# A minibinder for an Activator of Hsp90 ATPase homologue domain

The binder covered a patch of the target where aromatic and aliphatic side chains from strands and loops lay beside a helix rich in glutamate and glutamine. The target was an Activator of Hsp90 ATPase homologue 1/2-like C-terminal domain-containing protein from Micrococcales. All structures and binding outcomes here were computed, and none was checked by experiment.

Target sequence: MPRSPHTRPKPPPMKRRSRPMSEITPPAVSDRDVYITRAFAAPRETVWKFWTAPEQLASWFGPDGYHVPIETVTVELHEGGRWDLSMVDEAGNAFPIRGRIVAITESEYLEIVLDADTGVGELEGIVLRVRFHDHGERTRVTLHQGPFTDEQREQTAEGWELSFVKLDSILEETVS

Starting binder: QRRRERRAYLRRQRRRARRLLRELNRLGATPEEKQEILSDFGFFFFIAANIERILRVMERVIRRIRRR

This is the structural model for those sequences.
Amino acid sequence: MPRSPHTRPKPPPMKRRSRPMSEITPPAVSDRDVYITRAFAAPRETVWKFWTAPEQLASWFGPDGYHVPIETVTVELHEGGRWDLSMVDEAGNAFPIRGRIVAITESEYLEIVLDADTGVGELEGIVLRVRFHDHGERTRVTLHQGPFTDEQREQTAEGWELSFVKLDSILEETVS
Amino acid sequence: QRRRERRAYLRRQRRRARRLLRELNRLGATPEEKQEILSDFGFFFFIAANIERILRVMERVIRRIRRR
């Protein structure tokens, strides 16, 4: 797509080509995204199920003090599919998360656009990207989520860490 | 020990947050007033990283509503 080739020190910057997720260049991650790398003591196929199978997803998602009722979970494992759940606090207040899967490679990658009801309003259009790296009996997960402000990033990272404490505990059983 | 104390503190603050949320609803907080509370908070609400700030903002908004 040449615009105007007059000075040619270098070609114009590459941009928004309609390359699917198979294009390996990750999207431009702003300094505003949450980025977390974490290892879990389970094979990749097992960790994958904790993000994609409703009973497993409901067993760990959310910071301490929240739980996920299984009846709120819907996961449809294809592009355009749902990834829905609600976090419920100790008093029974529900905070729905509605996701739409925009890219999926079984046991490898999941990209979801999320809207979340925070109880005081809705946070919209937050992209969650999860990659599962095979390390045999262990899995390294990299997570990107955004866009966020700096403050939102810090708070969101804390919430993921609190959720991952639960997942760590559960996955200990798969090793024993 | 210190982790147990932090969890107990967070539970107390979450109870406060739930009371304030009910009060906001009872007082009929407007979309603009709700947006003031929502701004600058991330994907997970009422967690250790944000609970004190959210409570302060909610209390400020409630006080303003009560005087209008």
């Amino acid at each position: 797509m040449p615009r105007s080739p007059h000075t040619r020190p270098k070609p114009p910057p590459m941009k928004r080509r309609s390359r699917p997720m198979s294009e390996i260049t990750p999207p431009a991650v702003s300094d505003r995204d949450v980025y977390i790398t974490r290892a879990f003591a389970a094979p990749r196929e097992t960790v994958w199920k904790f993000w994609t199978a409703p009973e497993q997803l409901a067993s760990w998602f959310g910071p301490d003090g929240y739980h996920v009722p299984i009846e709120t979970v819907t996961v449809e494992l294809h592009e355009g599919g749902r990834w829905d759940l609600s976090m419920v606090d100790e008093a029974g207040n529900a905070f729905p998360i509605r996701g739409r899967i925009v890219a999926i490679t079984e046991s490898e990658y999941l990209e979801i656009v999320l809207d979340a009801d925070t109880g005081v309003g809705e946070l919209e259009g937050i992209v969650l990207r999860v990659r599962f790296h095979d390390h045999g009996e262990r899995t390294r997960v990299t997570l990107h989520q955004g866009p966020f402000t700096d403050e939102q990033r810090e708070q969101t990272a804390e919430g993921w860490e609190l959720s991952f404490v639960k997942l760590d505990s559960i996955l200990e059983e798969t090793v024993s | 020990q210190r982790r147990r104390e932090r969890r107990a503190y967070l539970r107390r603050q979450r109870r406060r947050a739930r009371r304030l949320l009910r009060e906001l609803n009872r007082l009929g907080a407007t979309p603009e007033e709700k947006q003031e509370i929502l701004s600058d908070f991330g994907f997970f609400f009422f967690i250790a990283a944000n609970i004190e700030r959210i409570l302060r903002v909610m209390e400020r908004v409630i006080r303003r509503i009560r005087r209008r």

The 68-residue binder had three helices, with a phenylalanine-rich loop between the second and third. Each candidate was made from, and compared with, the best design so far, called the baseline.

## Glu32 to Lys, Phe45 to Pro and Ile47 to Ala

Binder Glu32 had no steady contact. Phe45 touched target Thr118 and made a backbone hydrogen bond to Tyr66, while Ile47 lay against target Pro63, Gln155 and Glu158. Together the replacements were predicted to strengthen binding, and this candidate became the baseline.

Pro45 kept its predecessor's contacts and added target Phe95, Ala47 only grazed the target, and Lys32 stayed clear. Proline may have stiffened the loop, though no replacement was tested separately.

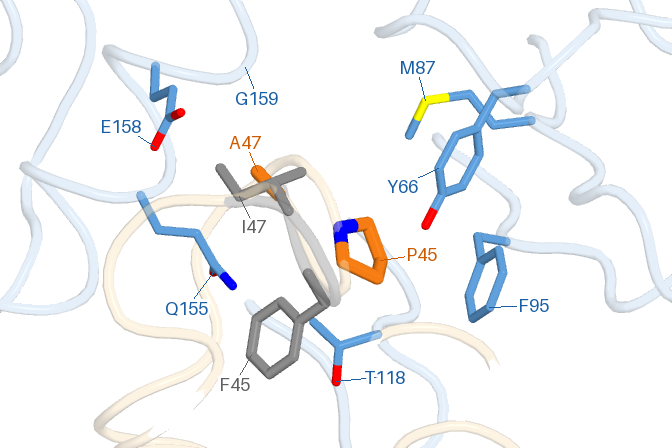
Phe45 to Pro and Ile47 to Ala near target Tyr66, Phe95, Thr118 and Gln155, with old side chains gray, new ones orange and target residues blue. Dashes in these pictures mark polar contacts in a single prediction; some don't hold up in repeat predictions, and the text doesn't count them.

## Asn25 to His, Leu38 to Met and Phe44 to Arg

Binder Asn25 brushed target Gly119, and Leu38 rested on Thr118, Gly121 and Leu123. Phe44 sat among target Phe61, Pro63, Met87 and Trp160. Predicted binding weakened sharply, and the baseline stood.

No reliable bound arrangement emerged. Putting charged arginine in a hydrophobic pocket was the likeliest cause, although the other replacements could have contributed.

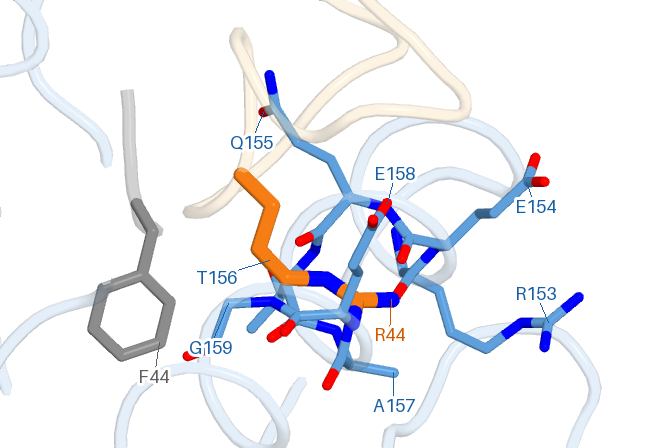
Phe44 to Arg, overlaid on the earlier pose, beside target Gln155, Thr156 and Gly159.

## Phe41 to Leu and Phe43 to Glu

Binder Phe41 leaned on target Thr118 and Val120. Phe43 occupied a pocket that included target Ile97, Leu114, Ala116, Phe148 and Trp160. This pair was also predicted to weaken binding severely and was dropped.

The binder could not be placed with confidence. A carboxylate is costly to bury among nonpolar groups, making Glu43 the main suspect.

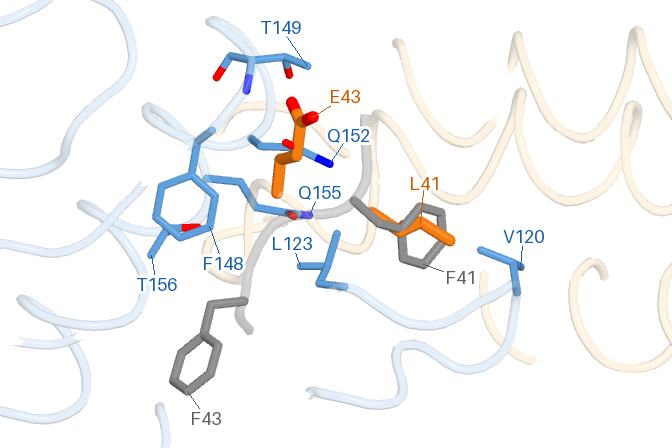
Phe41 to Leu and Phe43 to Glu, overlaid on the earlier pose, near target Val120, Phe148 and Thr156.

## Asp40 to His

Binder Asp40, in the second helix, lay against target Glu151, bringing like charges together. Histidine was predicted to strengthen binding and entered the baseline.

His40 hydrogen-bonded to Glu151, so the gain probably came from exchanging repulsion for a polar partnership. Elsewhere, binder Arg7 and Arg11 formed salt bridges with target Glu90, and Arg14 settled against Tyr66.

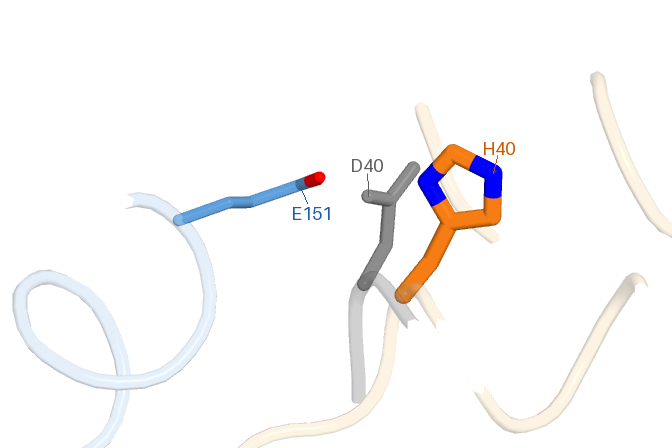
Asp40 to His beside target Glu151.

## Arg18 to Ile

Binder Arg18, in the first helix, touched target Ala91 and Asn93 and hydrogen-bonded to the Ala91 backbone. The replacement weakened predicted binding and was not kept.

Ile18 reached target Phe95 but could not make the hydrogen bond. Binder Arg7 also lost its salt bridge, and Pro45 left target Thr118. In this setting, the new nonpolar contact apparently did not repay the losses.

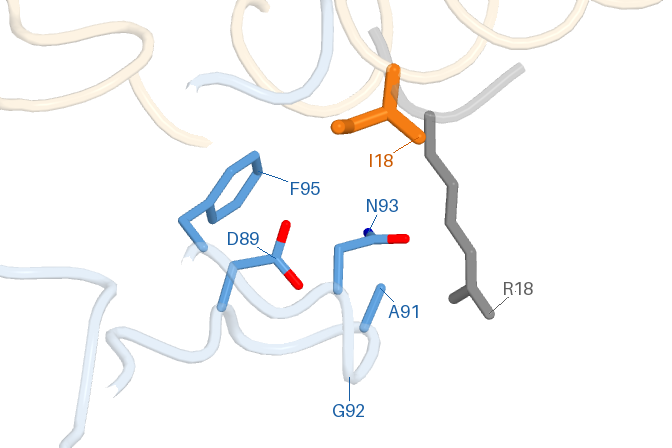
Arg18 to Ile near target Ala91, Asn93 and Phe95.

## Arg18 to Ile and Phe41 to Val

This candidate again removed the binder arginine beside target Ala91, and also shortened Phe41, which covered target Thr118 and Val120. Predicted binding was essentially unchanged, so the baseline remained.

Ile18 now touched target Asp89. Val41 still reached Thr118 and Val120, though its backbone bond to Gln152 was gone. Valine seemed to offset the cost of Ile18, perhaps by letting the loop settle, since binder Phe43, Phe44 and Asn50 all gained contacts.

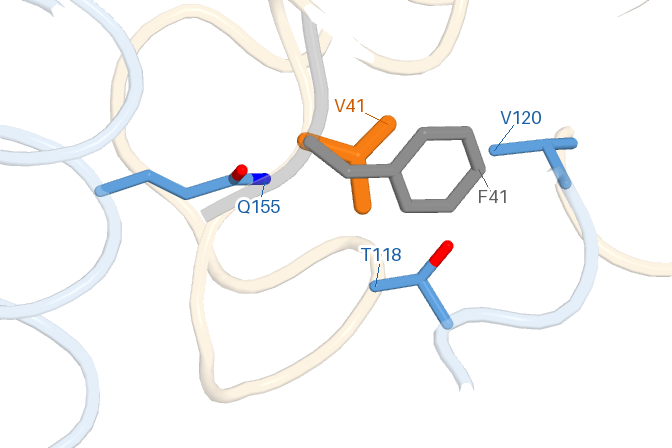
Phe41 to Val near target Thr118, Val120 and Gln155.

## Arg18 to Met and Asn50 to Gly

Binder Arg18 still met target Ala91 and Asn93, and loop residue Asn50 rested on target Gln155. The combination was predicted to strengthen binding, and both replacements were carried forward.

Met18 retained only Asn93, and Gly50 scarcely reached Gln155. These reduced contacts did not explain the gain. Glycine may have eased the turn into the third helix, but its effect was not isolated.

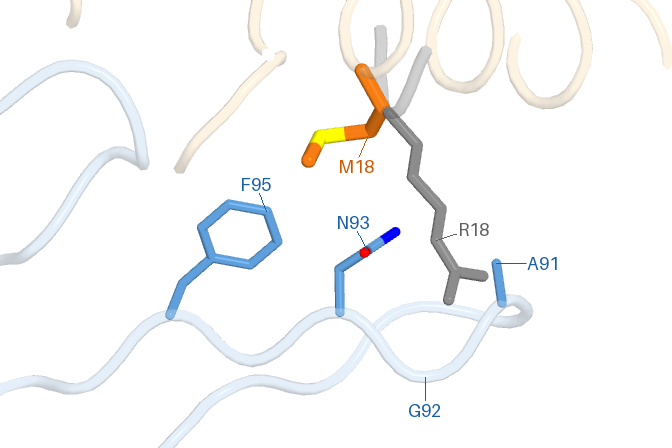
Arg18 to Met near target Ala91, Asn93 and Phe95.

## Met18 to Ile and Leu21 to Ile

In the binder's first helix, Met18 touched target Asn93, and Leu21 lay over target Gly119 and Val120. With both replaced, predicted binding strengthened again, giving a new baseline.

Ile18 spanned Asn93 and Phe95. Ile21 kept Gly119, while binder Leu38 picked up Val120. Because isoleucine at 18 had been unfavorable as a lone replacement for arginine, its value probably depended on the surrounding residues, and the credit here belonged to the pair.

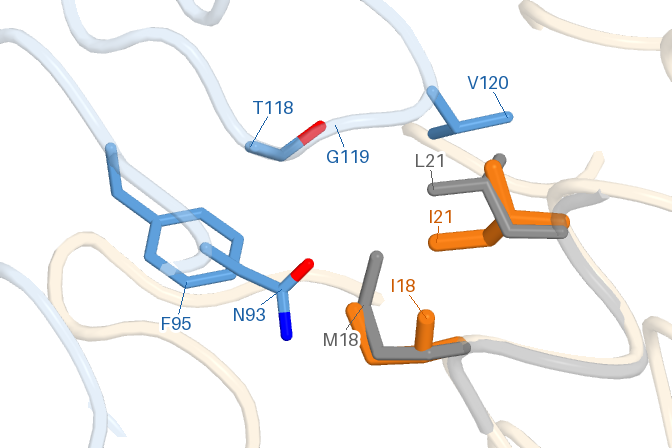
Met18 to Ile and Leu21 to Ile near target Asn93, Phe95, Gly119 and Val120.

## Arg14 to Met

Binder Arg14 lay along target Tyr66 and hydrogen-bonded to the backbone of target Asp64. Methionine brought a large predicted loss of binding and was rejected.

Met14 touched Tyr66 and Asp89 but lacked the hydrogen bond, and binder Pro45 stopped packing against target Tyr66 and Met87. Arginine's polar tip probably secured this edge of the interface in a way that a nonpolar chain could not.

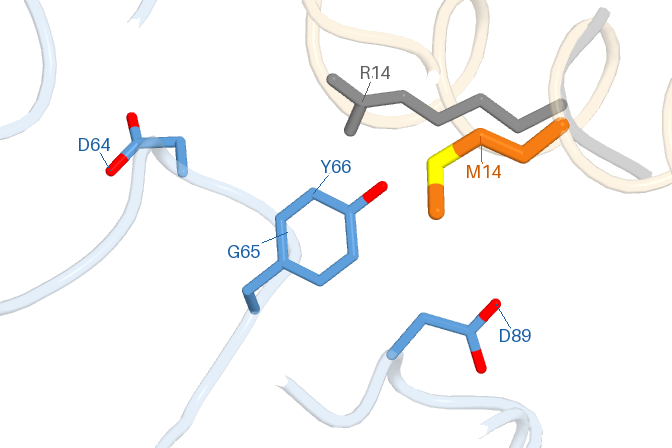
Arg14 to Met near target Asp64, Tyr66 and Asp89.

## Ser39 to Glu

Binder Ser39 made only glancing contact with target Thr149 and Gln152. The replacement left predicted binding about where it was and was not adopted.

Glu39 engaged those residues just as lightly, suggesting a peripheral position with room for a charge.

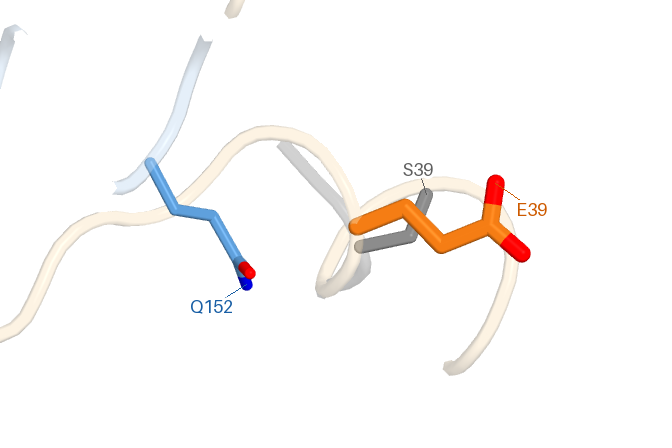
Ser39 to Glu beside target Gln152.

## Phe41 to Trp

Binder Phe41 packed against target Thr118 and Val120, with a backbone hydrogen bond to Gln152. Tryptophan was predicted to weaken binding greatly, and the baseline held.

The binder shifted, placing Trp41 against target Arg38, Glu161 and Val165, while binder Arg14, Ile18 and Ile21 lost contacts. The larger ring was probably too bulky for a site that had accepted valine.

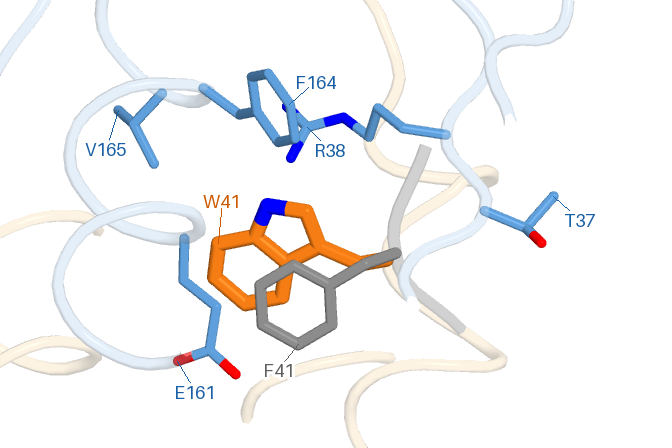
Phe41 to Trp, with the old binder overlaid on the new pose, near target Arg38, Glu161 and Val165.

## Phe43 to Leu

Binder Phe43 filled the pocket formed by target Ile97, Leu114, Ala116, Gln145, Phe148, Thr156 and Trp160. Leucine weakened predicted binding and was set aside.

Leu43 kept Ile97, Thr156 and Trp160 but no longer reached the rest. Its nonpolar character apparently preserved the pose, while its smaller size left the pocket underfilled.

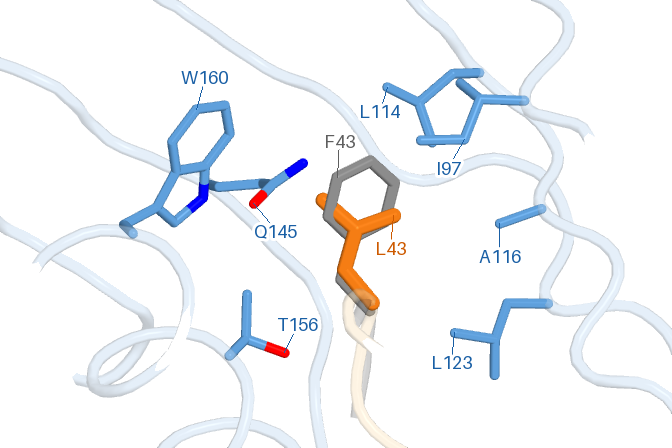
Phe43 to Leu among target Ile97, Leu114, Ala116 and Trp160.

## Phe44 to Thr

Binder Phe44 nestled among target Phe61, Pro63, Met87, Thr156, Gly159 and Trp160. A steep fall in predicted binding followed its replacement, so phenylalanine stayed.

No dependable pose was found. Small, polar threonine presumably could not fill this pocket. Together with the earlier arginine candidate, this suggested a need for a large hydrophobic side chain.

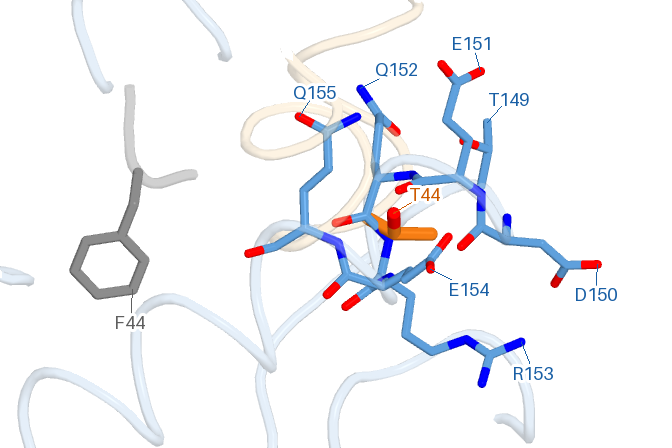
Phe44 to Thr, overlaid on the earlier pose, near target Glu151, Gln152 and Gln155.

## Ala49 to Arg and Leu55 to Val

Binder Ala49 touched target Glu154 and made a backbone hydrogen bond to Glu158. Leu55, in the third helix, had no lasting target contact. The pair was predicted to weaken binding and was discarded.

Arg49 kept the same contacts without forming a salt bridge, and Val55 remained off the interface. The contacts did not account for the loss, although valine's poorer helix propensity might have mattered.

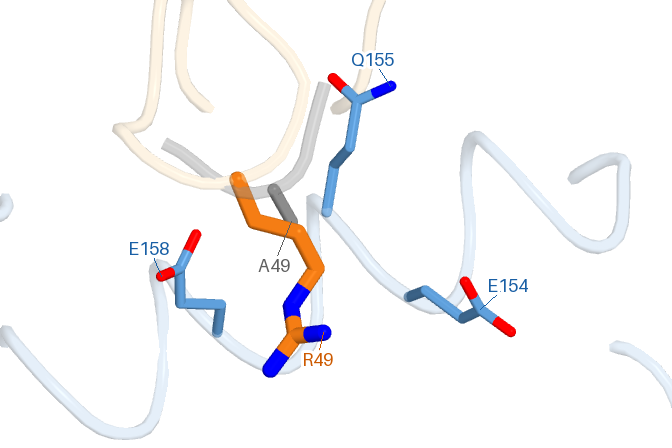
Ala49 to Arg beside target Glu154, Gln155 and Glu158.

## Lys34 to Leu and Ser39 to Glu

In the binder's second helix, Lys34 rested on target Val120, and Ser39 skimmed target Thr149 and Gln152. Predicted binding was much weaker with these replacements, and neither was retained.

The model gave no trustworthy placement. Since Glu39 alone had been neutral, Leu34 was implicated, by itself or in combination. Lysine may have suited this spot by laying its long chain on Val120 while keeping its charge in water.

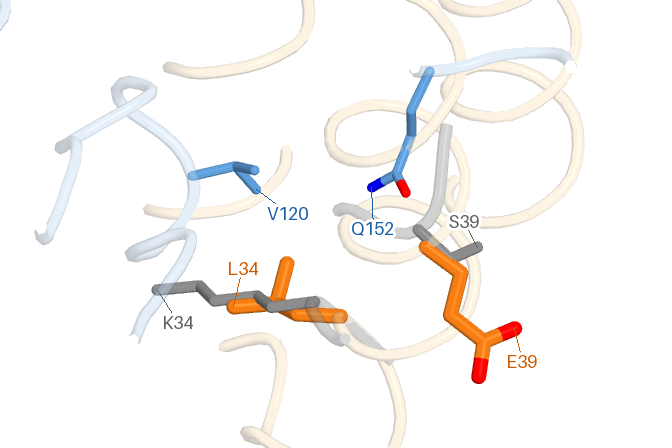
Lys34 to Leu and Ser39 to Glu, overlaid on the earlier pose, near target Val120 and Gln152.

## Pro45 to Glu

Binder Pro45 sat against target Tyr66, Met87 and Phe95, with a backbone hydrogen bond to Tyr66. Glutamate was predicted to weaken binding drastically, leaving the baseline in place.

The complex had no well-defined pose. Both phenylalanine and proline had been accommodated here, so charge on a nonpolar surface was a likelier problem than lost rigidity alone.

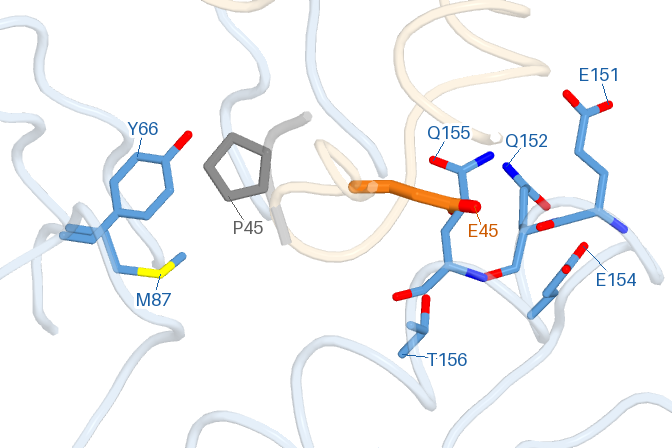
Pro45 to Glu, overlaid on the earlier pose, with target Tyr66, Met87 and Gln155.

## Phe41 to Val and Ala49 to Arg

Binder Phe41 contacted target Thr118, Val120 and Gln152, while Ala49 met target Glu154 and Glu158. Replacing both made no appreciable difference to predicted binding, and the baseline was kept.

Val41 retained Thr118 and the Gln152 backbone bond, and Arg49 matched alanine's contacts. Binder Arg14 and Lys34 lost their contacts while Arg11, Ser39 and Pro45 gained some, perhaps balancing out. The result also hinted that Val55 lay behind the earlier loss with Arg49.

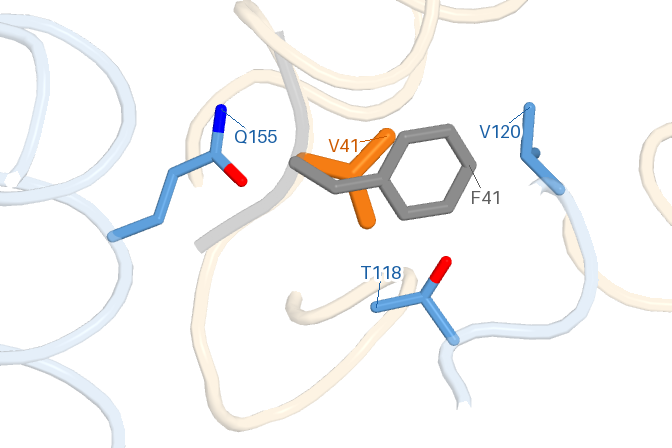
Phe41 to Val near target Thr118, Val120 and Gln155.

## The final design

The best design was the baseline that introduced Ile18 and Ile21, and it also carried Lys32, His40, Pro45, Ala47 and Gly50. Its interface was modelled confidently, and its predicted binding was far stronger than the starting binder's.

Final binder: QRRRERRAYLRRQRRRAIRLIRELNRLGATPKEKQEILSHFGFFPFAAAGIERILRVMERVIRRIRRR

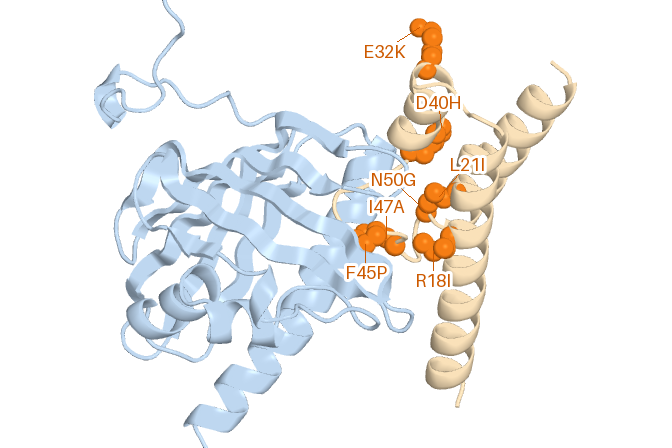
The final complex, with the target pale blue, the binder pale orange and side chains that differ from the start as orange spheres.

## What this target wants from a binder

The predictions favored an interface built on binder Phe43 and Phe44, with the former filling the pocket at target Ile97, Leu114 and Phe148, and the latter the pocket at target Phe61, Met87 and Trp160. Beside them, binder position 45 suited a nonpolar residue such as proline, and position 41 accepted phenylalanine or, in paired replacements, valine.

Around this core, the predictions favored binder Arg14 reaching the target Asp64 backbone, His40 pairing with target Glu151, and Lys34 resting on target Val120. Isoleucines at binder positions 18 and 21 and small residues at 47 and 50 were favored only as parts of combinations.

The replacements to avoid, as modelled, were charged residues at binder positions 43 to 45, smaller side chains at 43 or 44, tryptophan at 41, an acid facing target Glu151, and nonpolar substitutes for binder Arg14 or, less certainly, Lys34.